A binder for the bacterial abasic site processing protein faced a surface on which aromatic and aliphatic side chains lay among acidic and basic ones. The chemical problem was to cover the nonpolar groups while finding partners for the polar groups that would lose their water.

Target sequence: MCGAVSIQYDPALREELIKFLSEDEIKKFERNGEIVFAYWDKRPLLPIRQGNTIRILDWGNRDDKVPLPKTGWARLESLLAKKWERLKPKVVLIPAQRGCEKKVWFDLDKDIKAVLIQKDGMERVYMITEAATPEFKALTGHDRMPRLTDQYQKEQVKK

Starting design, a 91-residue minibinder: QRFRPLSPARNLAMDLYQFPRNFREYTEEWLRALAREMGVSAAELRRRYRRYAASSRNLREPDFKKFSPEDRRFLEELLDAYFSYVRQRFQ

A model of the two together, with the target as the first chain:
Amino acid sequence: MCGAVSIQYDPALREELIKFLSEDEIKKFERNGEIVFAYWDKRPLLPIRQGNTIRILDWGNRDDKVPLPKTGWARLESLLAKKWERLKPKVVLIPAQRGCEKKVWFDLDKDIKAVLIQKDGMERVYMITEAATPEFKALTGHDRMPRLTDQYQKEQVKK
Amino acid sequence: QRFRPLSPARNLAMDLYQFPRNFREYTEEWLRALAREMGVSAAELRRRYRRYAASSRNLREPDFKKFSPEDRRFLEELLDAYFSYVRQRFQ
């Protein structure tokens, strides 16, 4: 399962970032030009596209007290089998330039597909996974991979 | 290729870049568990980590040439133990 992603830092993201992160963390990301989001963070977050901007939302659920799936990922097979149907999932895109599986970082040209769950005033994003290709399994040793959109990322935050 | 691997040096820089974000929040509990697993003191682990933190903050031009082979092996062991600990806790 892909446990971390990164995006290019854009000054326009600052207003969204200050809702979740300390000034020191934001300065680190600004200095280096790249923001990392990991499921293992104290508060795991994911960026999603919304029109021409990026929203930052909670990554899945790790809390037994929250009545949502306790995971960070949604299996494509489970979505196709309608196991998430009562949650009314909406497909959204994670504009990641890099992803990470089992300490293997890789560059991406395509967005990662995810589902947005909106329930009881909560908004949670679950990364969609599918069965790994032989190439991905050889690269990472893992039998699941992030599901990518068919569209290549256009000239947006890459410079 | 949909998933293009980074060079080993760049990959390590990304791991170290990610790692310090949570260091303060998990440090005491995590350091004791990790130090015990690695057979070193928590004070030694903290001291060696601080030594590398500034060098790993620059993702664009990481300079790992200044690290001895022993230091690199220590950092890799630290990251392995860190990922093992967080995976166990958050799976």

Every structure and outcome described here was predicted by computation, not measured. Each trial mutated the parent sequence, meaning the best design so far, and was compared with it.

## Trial 1: F3V and R21K

In the binder's N-terminal loop, Phe3 nestled among the target's Phe106, Leu108, Phe136, Met145, Pro146 and Leu148. Arg21, in helix 1, formed salt bridges with the target's Glu25 and Asp41 and hydrogen-bonded to the Val36 backbone.

The pair F3V and R21K was disfavored by the calculation and discarded. No reliable binding geometry emerged, so new contacts could not be assigned. Valine may have underfilled the hydrophobic pocket, or lysine may have failed to reproduce arginine's branched polar network.

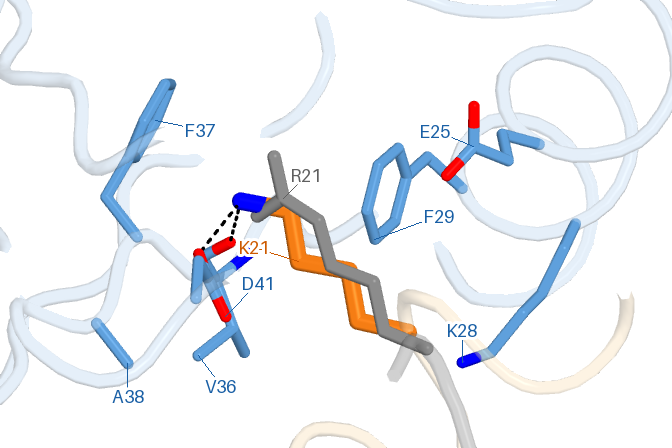
R21K is shown near the target's Glu25, Val36 and Asp41, with the old side chain gray, the new one orange and target residues blue. In every panel, a dashed line is a polar contact in that particular model; the text follows the consensus of the predictions, so the two can differ.

## Trial 2: Y17I and E25R

Both mutations fell in helix 1. Tyr17 lay against the target's Lys28, Phe29, Asn32, Glu34 and Val36, with hydrogen bonds to Lys28 and the Glu34 backbone. The binder's Glu25 touched the target's Lys42.

Predicted binding was weaker, and the parent sequence was retained. This complex could not be modelled with confidence either. A positive charge beside Lys42 and a β-branched replacement for the ring were both plausible liabilities.

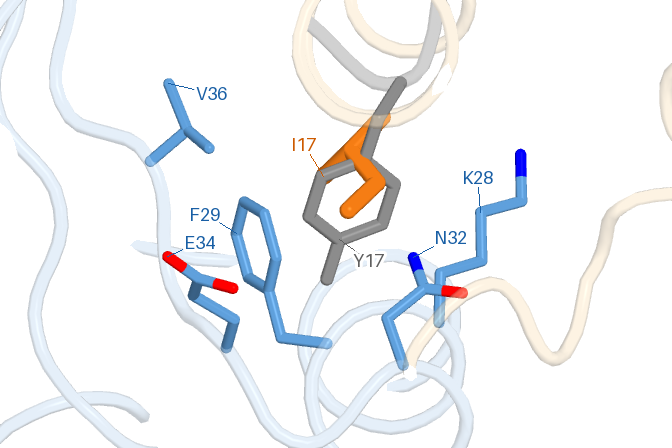
Y17I is shown with the target's Lys28, Phe29, Asn32, Glu34 and Val36.

## Trial 3: D15S and Q18H

In helix 1, Asp15 hydrogen-bonded to the target's Trp105, while Gln18 rested against its Val36 and Ala38.

With D15S and Q18H, the design outperformed the parent sequence in silico and replaced it. Ser15 preserved the bond to Trp105. His18 kept the nonpolar contacts and added a hydrogen bond to the target's Asp41. That bond may have helped, as may removing a charge beside the indole, but the contributions were not separated.

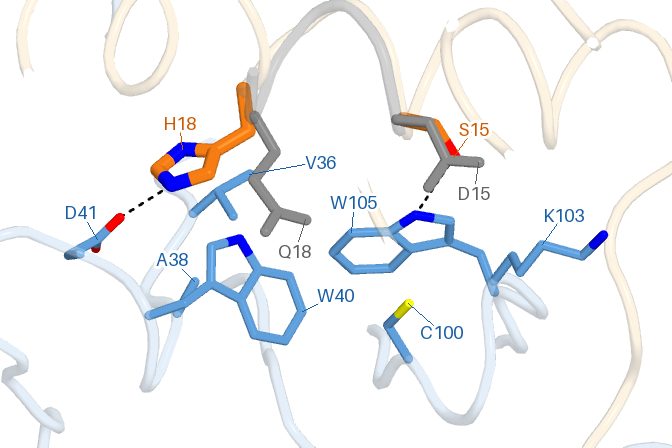
Q18H and D15S are shown near the target's Val36, Ala38, Asp41 and Trp105.

## Trial 4: M14N

Met14, in helix 1, reached across the target's Glu34, Arg98 and Trp105.

M14N weakened predicted binding and was dropped. Asn14 touched only Trp105, and the binder's Leu6 and Tyr17 also lost contacts. A long, flexible, nonpolar side chain probably covered the indole and the aliphatic stems of the charged residues better than a short amide could.

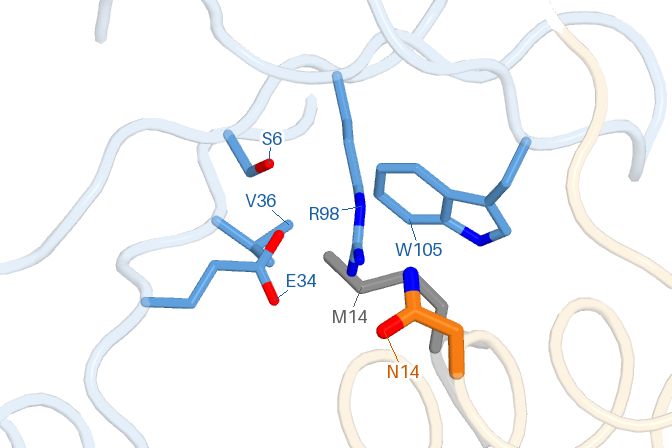
M14N is shown near the target's Glu34, Arg98 and Trp105.

## Trial 5: H18E

This mutation replaced the helix 1 histidine that touched the target's Val36 and Ala38 and hydrogen-bonded to Asp41.

The calculation found little difference, and His18 stayed. Glu18 contacted the target's Val36, Trp40 and Trp105 and hydrogen-bonded to Trp40, but brought its negative charge close to Asp41. Gains and losses apparently balanced, suggesting that histidine's bond to Asp41 was replaceable.

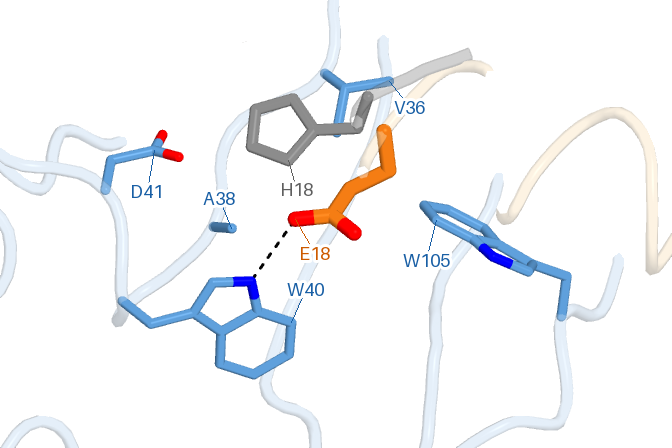
H18E is shown with the target's Val36, Ala38, Trp40, Asp41 and Trp105.

## Trial 6: Q91F

Gln91, the binder's C-terminal residue, had no persistent contact with the target.

Predicted binding was stronger with Q91F, which entered the parent sequence. Phe91 settled against the target's Met1, Gly3, Tyr39, Trp40 and Trp73, and the binder's Tyr26 gained a hydrogen bond to the Lys42 backbone. Burying a phenyl ring in this previously underused aromatic patch was the likely source of the gain.

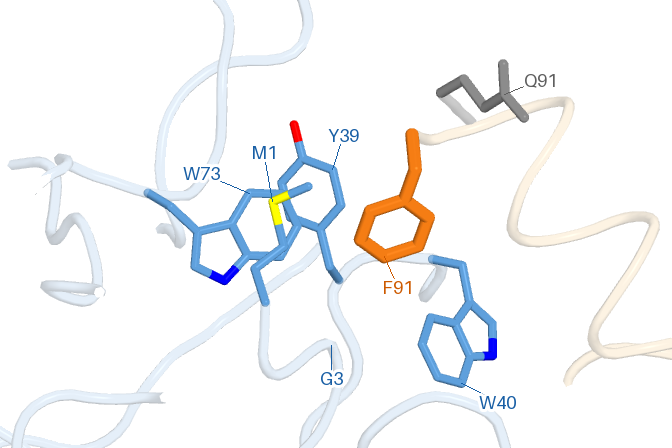
Q91F is shown with the target's Met1, Gly3, Tyr39, Trp40 and Trp73.

## Trial 7: Y17N

In helix 1, Tyr17 contacted the target's Lys28, Phe29, Asn32 and Val36 and hydrogen-bonded to the Glu34 backbone.

Y17N left predicted binding essentially unchanged and was not adopted. Asn17 only grazed Lys28 and Asn32. The contacts did not explain why so much could be surrendered at so little cost.

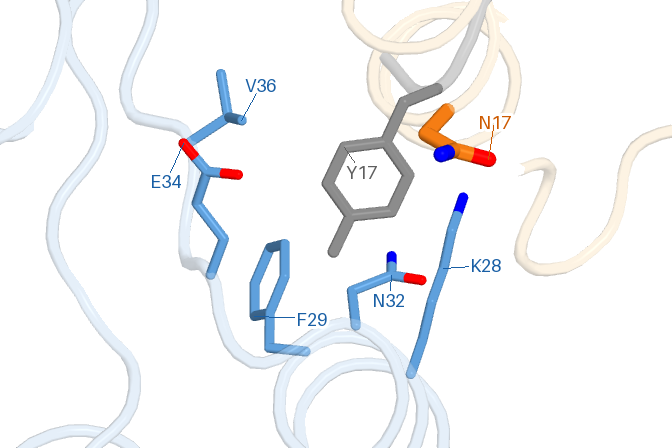
Y17N is shown with the target's Lys28, Phe29, Asn32, Glu34 and Val36.

## Trial 8: P5I

Pro5, in the N-terminal loop, leaned on the target's Leu139.

P5I performed comparably in silico, so proline remained. Ile5 reached the target's Val104 as well as Leu139, but the binder's Arg2 and Arg4 lost their packing against Leu148 and Asp107. These nearby losses may have offset the added hydrophobic contact.

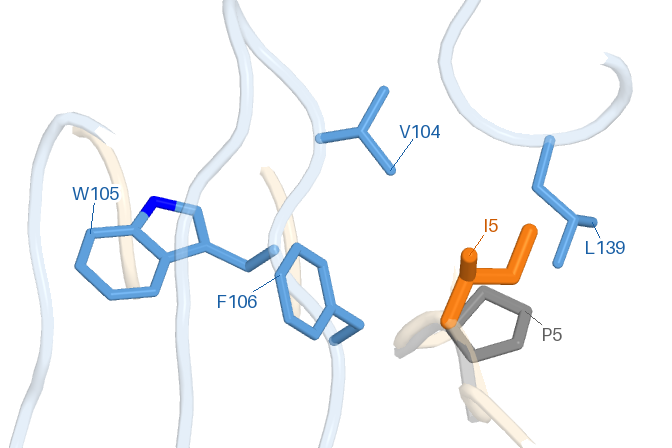
P5I is shown near the target's Val104 and Leu139.

## Trial 9: R87H

Arg87, in helix 3, lay against the target's Lys102, placing like charges together.

R87H was neither favored nor disfavored by the calculation, and the parent sequence stood. His87 kept the contact without the charge pairing. Any repulsion had perhaps been mild, since long, flexible side chains can turn their charges toward water.

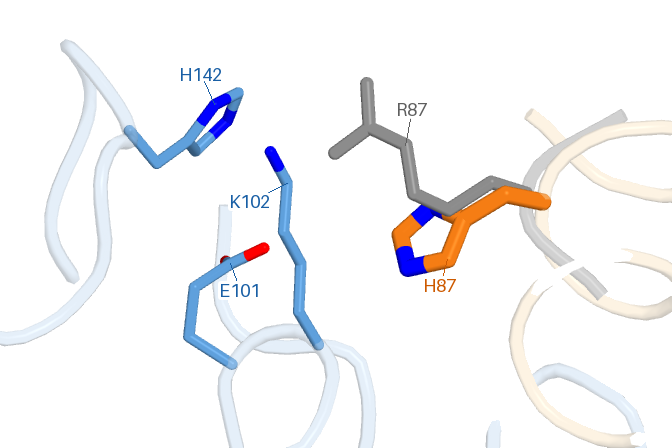
R87H is shown with the target's Glu101, Lys102 and His142.

## Trial 10: L6E and Y82S

Leu6, in the N-terminal loop, contacted the target's Arg98 and Trp105 and shared a backbone hydrogen bond with the latter. Tyr82, in helix 3, both touched and hydrogen-bonded to the target's Trp40.

Predicted binding was much weaker, and neither L6E nor Y82S was kept. Glu6 maintained its Trp105 interactions and formed a salt bridge with Arg98, but approached the acidic Asp107. Ser82 lost steady contact altogether. Charging position 6, uncovering Trp40, or both could have outweighed the new salt bridge.

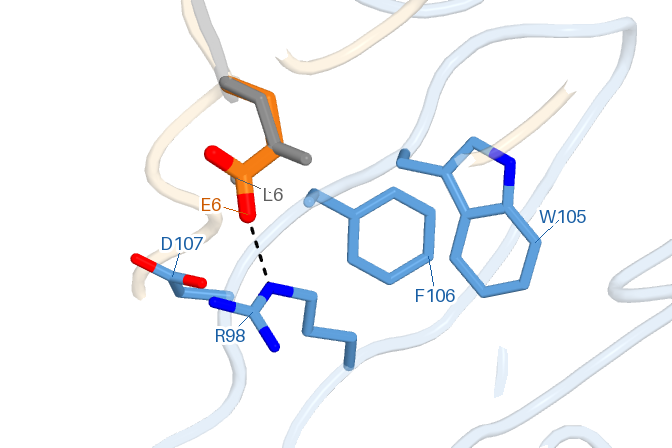
L6E is shown with the target's Arg98, Trp105, Phe106 and Asp107.

## Trial 11: S15N and R57L

Ser15, in helix 1, now only brushed the target's Lys103 and Trp105. Arg57, in a binder loop, had no stable partner on the target.

The calculation favored S15N with R57L, and this variant became the parent sequence. Asn15 hydrogen-bonded to Trp105 and the Lys103 backbone, and the binder's Asn22 gained a bond to Trp40. Leu57 remained out of contact. The amide's greater reach offered the simplest explanation, although an indirect effect of leucine could not be excluded.

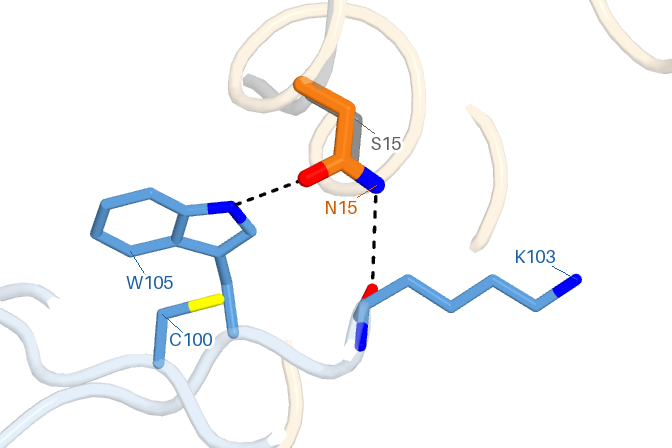
S15N is shown with the target's Cys100, Lys103 and Trp105.

## Trial 12: N22Q and S84D

Asn22, in helix 1, hydrogen-bonded to the target's Trp40 and Asp41. Ser84, in helix 3, made no lasting contact.

The design bearing N22Q and S84D underperformed badly in silico and was set aside. The binder shifted on the target, leaving Gln22 with only a glancing contact to Lys103 and Asp84 in a salt bridge with Arg31. Either mutation might have promoted this move, which sacrificed the bonds at position 22.

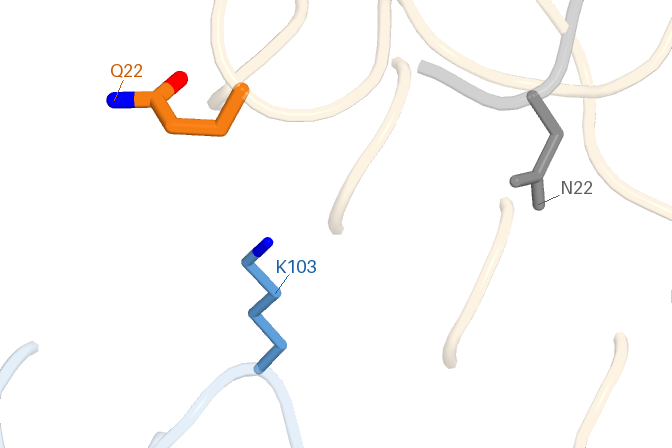
N22Q is shown with the target's Lys103, the old binder being superimposed on the new pose.

## Trial 13: Y17R and R87Y

Tyr17 of helix 1 touched the target's Lys28, Asn32, Glu34 and Val36, while Arg87 of helix 3 no longer had a steady partner.

Together, Y17R and R87Y gave weaker predicted binding and were not retained. Arg17 touched Asn32 and formed a salt bridge with Glu34, and Tyr87 hydrogen-bonded to the target's Glu101 and Lys102 backbone. However, the binder's His18 lost its bond to Asp41, and Arg21 its salt bridge to the target's Glu25. Disturbing that network may have cost more than the new contacts supplied.

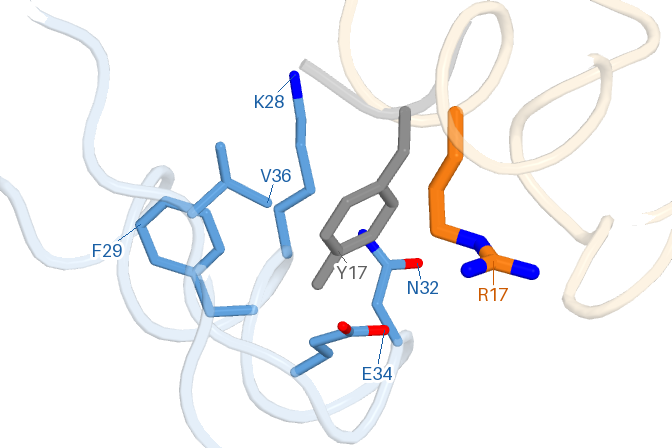
Y17R is shown with the target's Lys28, Phe29, Asn32, Glu34 and Val36.

## Trial 14: Y17H

Y17H alone replaced the same tyrosine, which spanned the target's Lys28, Asn32, Glu34 and Val36.

It was strongly disfavored by the calculation, and Tyr17 stayed. His17 touched Phe29, Asn32 and Val36 and hydrogen-bonded to Asn32, while the binder's His18, Arg21 and Asn22 lost hydrogen bonds to Asp41, Val36 and Trp40, respectively. Because asparagine had been tolerated in an earlier parent sequence, disruption along helix 1 seemed a likelier cause than the absence of tyrosine itself.

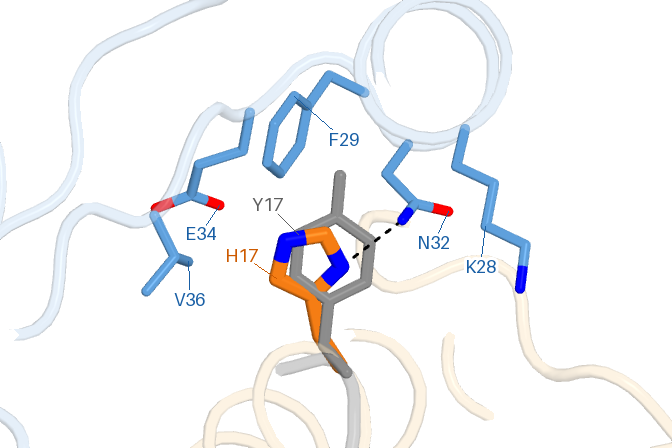
Y17H is shown with the target's Lys28, Phe29, Asn32, Glu34 and Val36.

## Trial 15: Y17R and N22Q

These helix 1 mutations replaced Tyr17, bonded to the target's Lys28 and Glu34, and Asn22, bonded to its Trp40 and Asp41.

The combination underperformed in silico, leaving the parent sequence in place. Arg17 paired with Glu34 but sat near the target's positive Arg98. Gln22 held the bond to Asp41 but merely touched Trp40, and His18 again lost its bond to Asp41. A thinner polar network was a plausible cause, though neither mutation was tested alone.

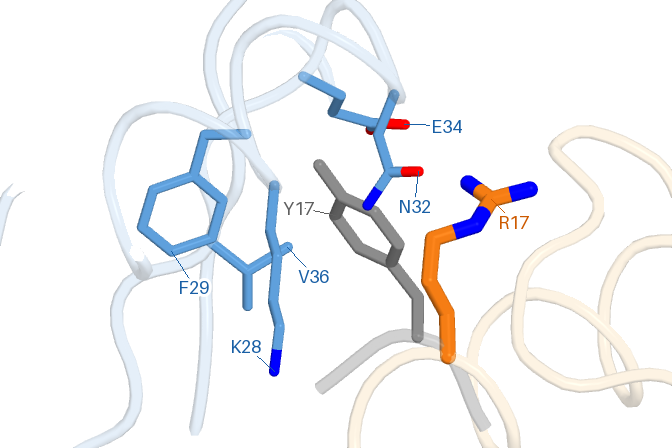
Y17R is shown with the target's Lys28, Phe29, Asn32, Glu34 and Val36.

## The resulting design

The best design came from trial 11 and differed from the start by D15N, Q18H, R57L and Q91F. Its interface was modelled with confidence, and its predicted binding was much stronger than that of the starting design.

Final sequence: QRFRPLSPARNLAMNLYHFPRNFREYTEEWLRALAREMGVSAAELRRRYRRYAASSLNLREPDFKKFSPEDRRFLEELLDAYFSYVRQRFF

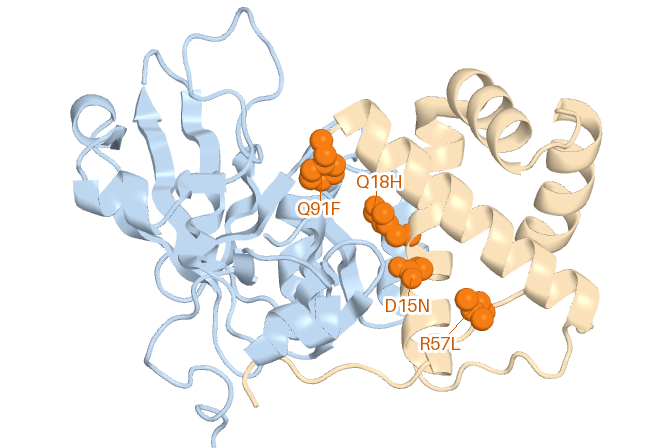
The whole final complex is shown with the target pale blue, the binder pale orange and the side chains that differ from the start as orange spheres.

The predictions favored nonpolar cover for the target's exposed rings. Single mutations supported a long hydrophobic side chain at binder position 14, over Trp105, and an aromatic one at 91, against Tyr39, Trp40 and Trp73. Paired mutations were consistent with keeping Phe3 in its hydrophobic pocket, Leu6 beside Trp105 and Tyr82 against Trp40.

Along helix 1, the favored arrangement had Asn15 bonding to the target's Lys103 and Trp105, Arg21 bridging its Glu25 and Asp41, and Asn22 bonding to Trp40 and Asp41. Tyrosine remained the choice at 17, where asparagine had been neutral, while positions 5, 18 and 87 tolerated alternatives. The calculations argued against a short amide at 14, histidine at 17, and new salt bridges gained at the expense of existing packing or hydrogen bonds.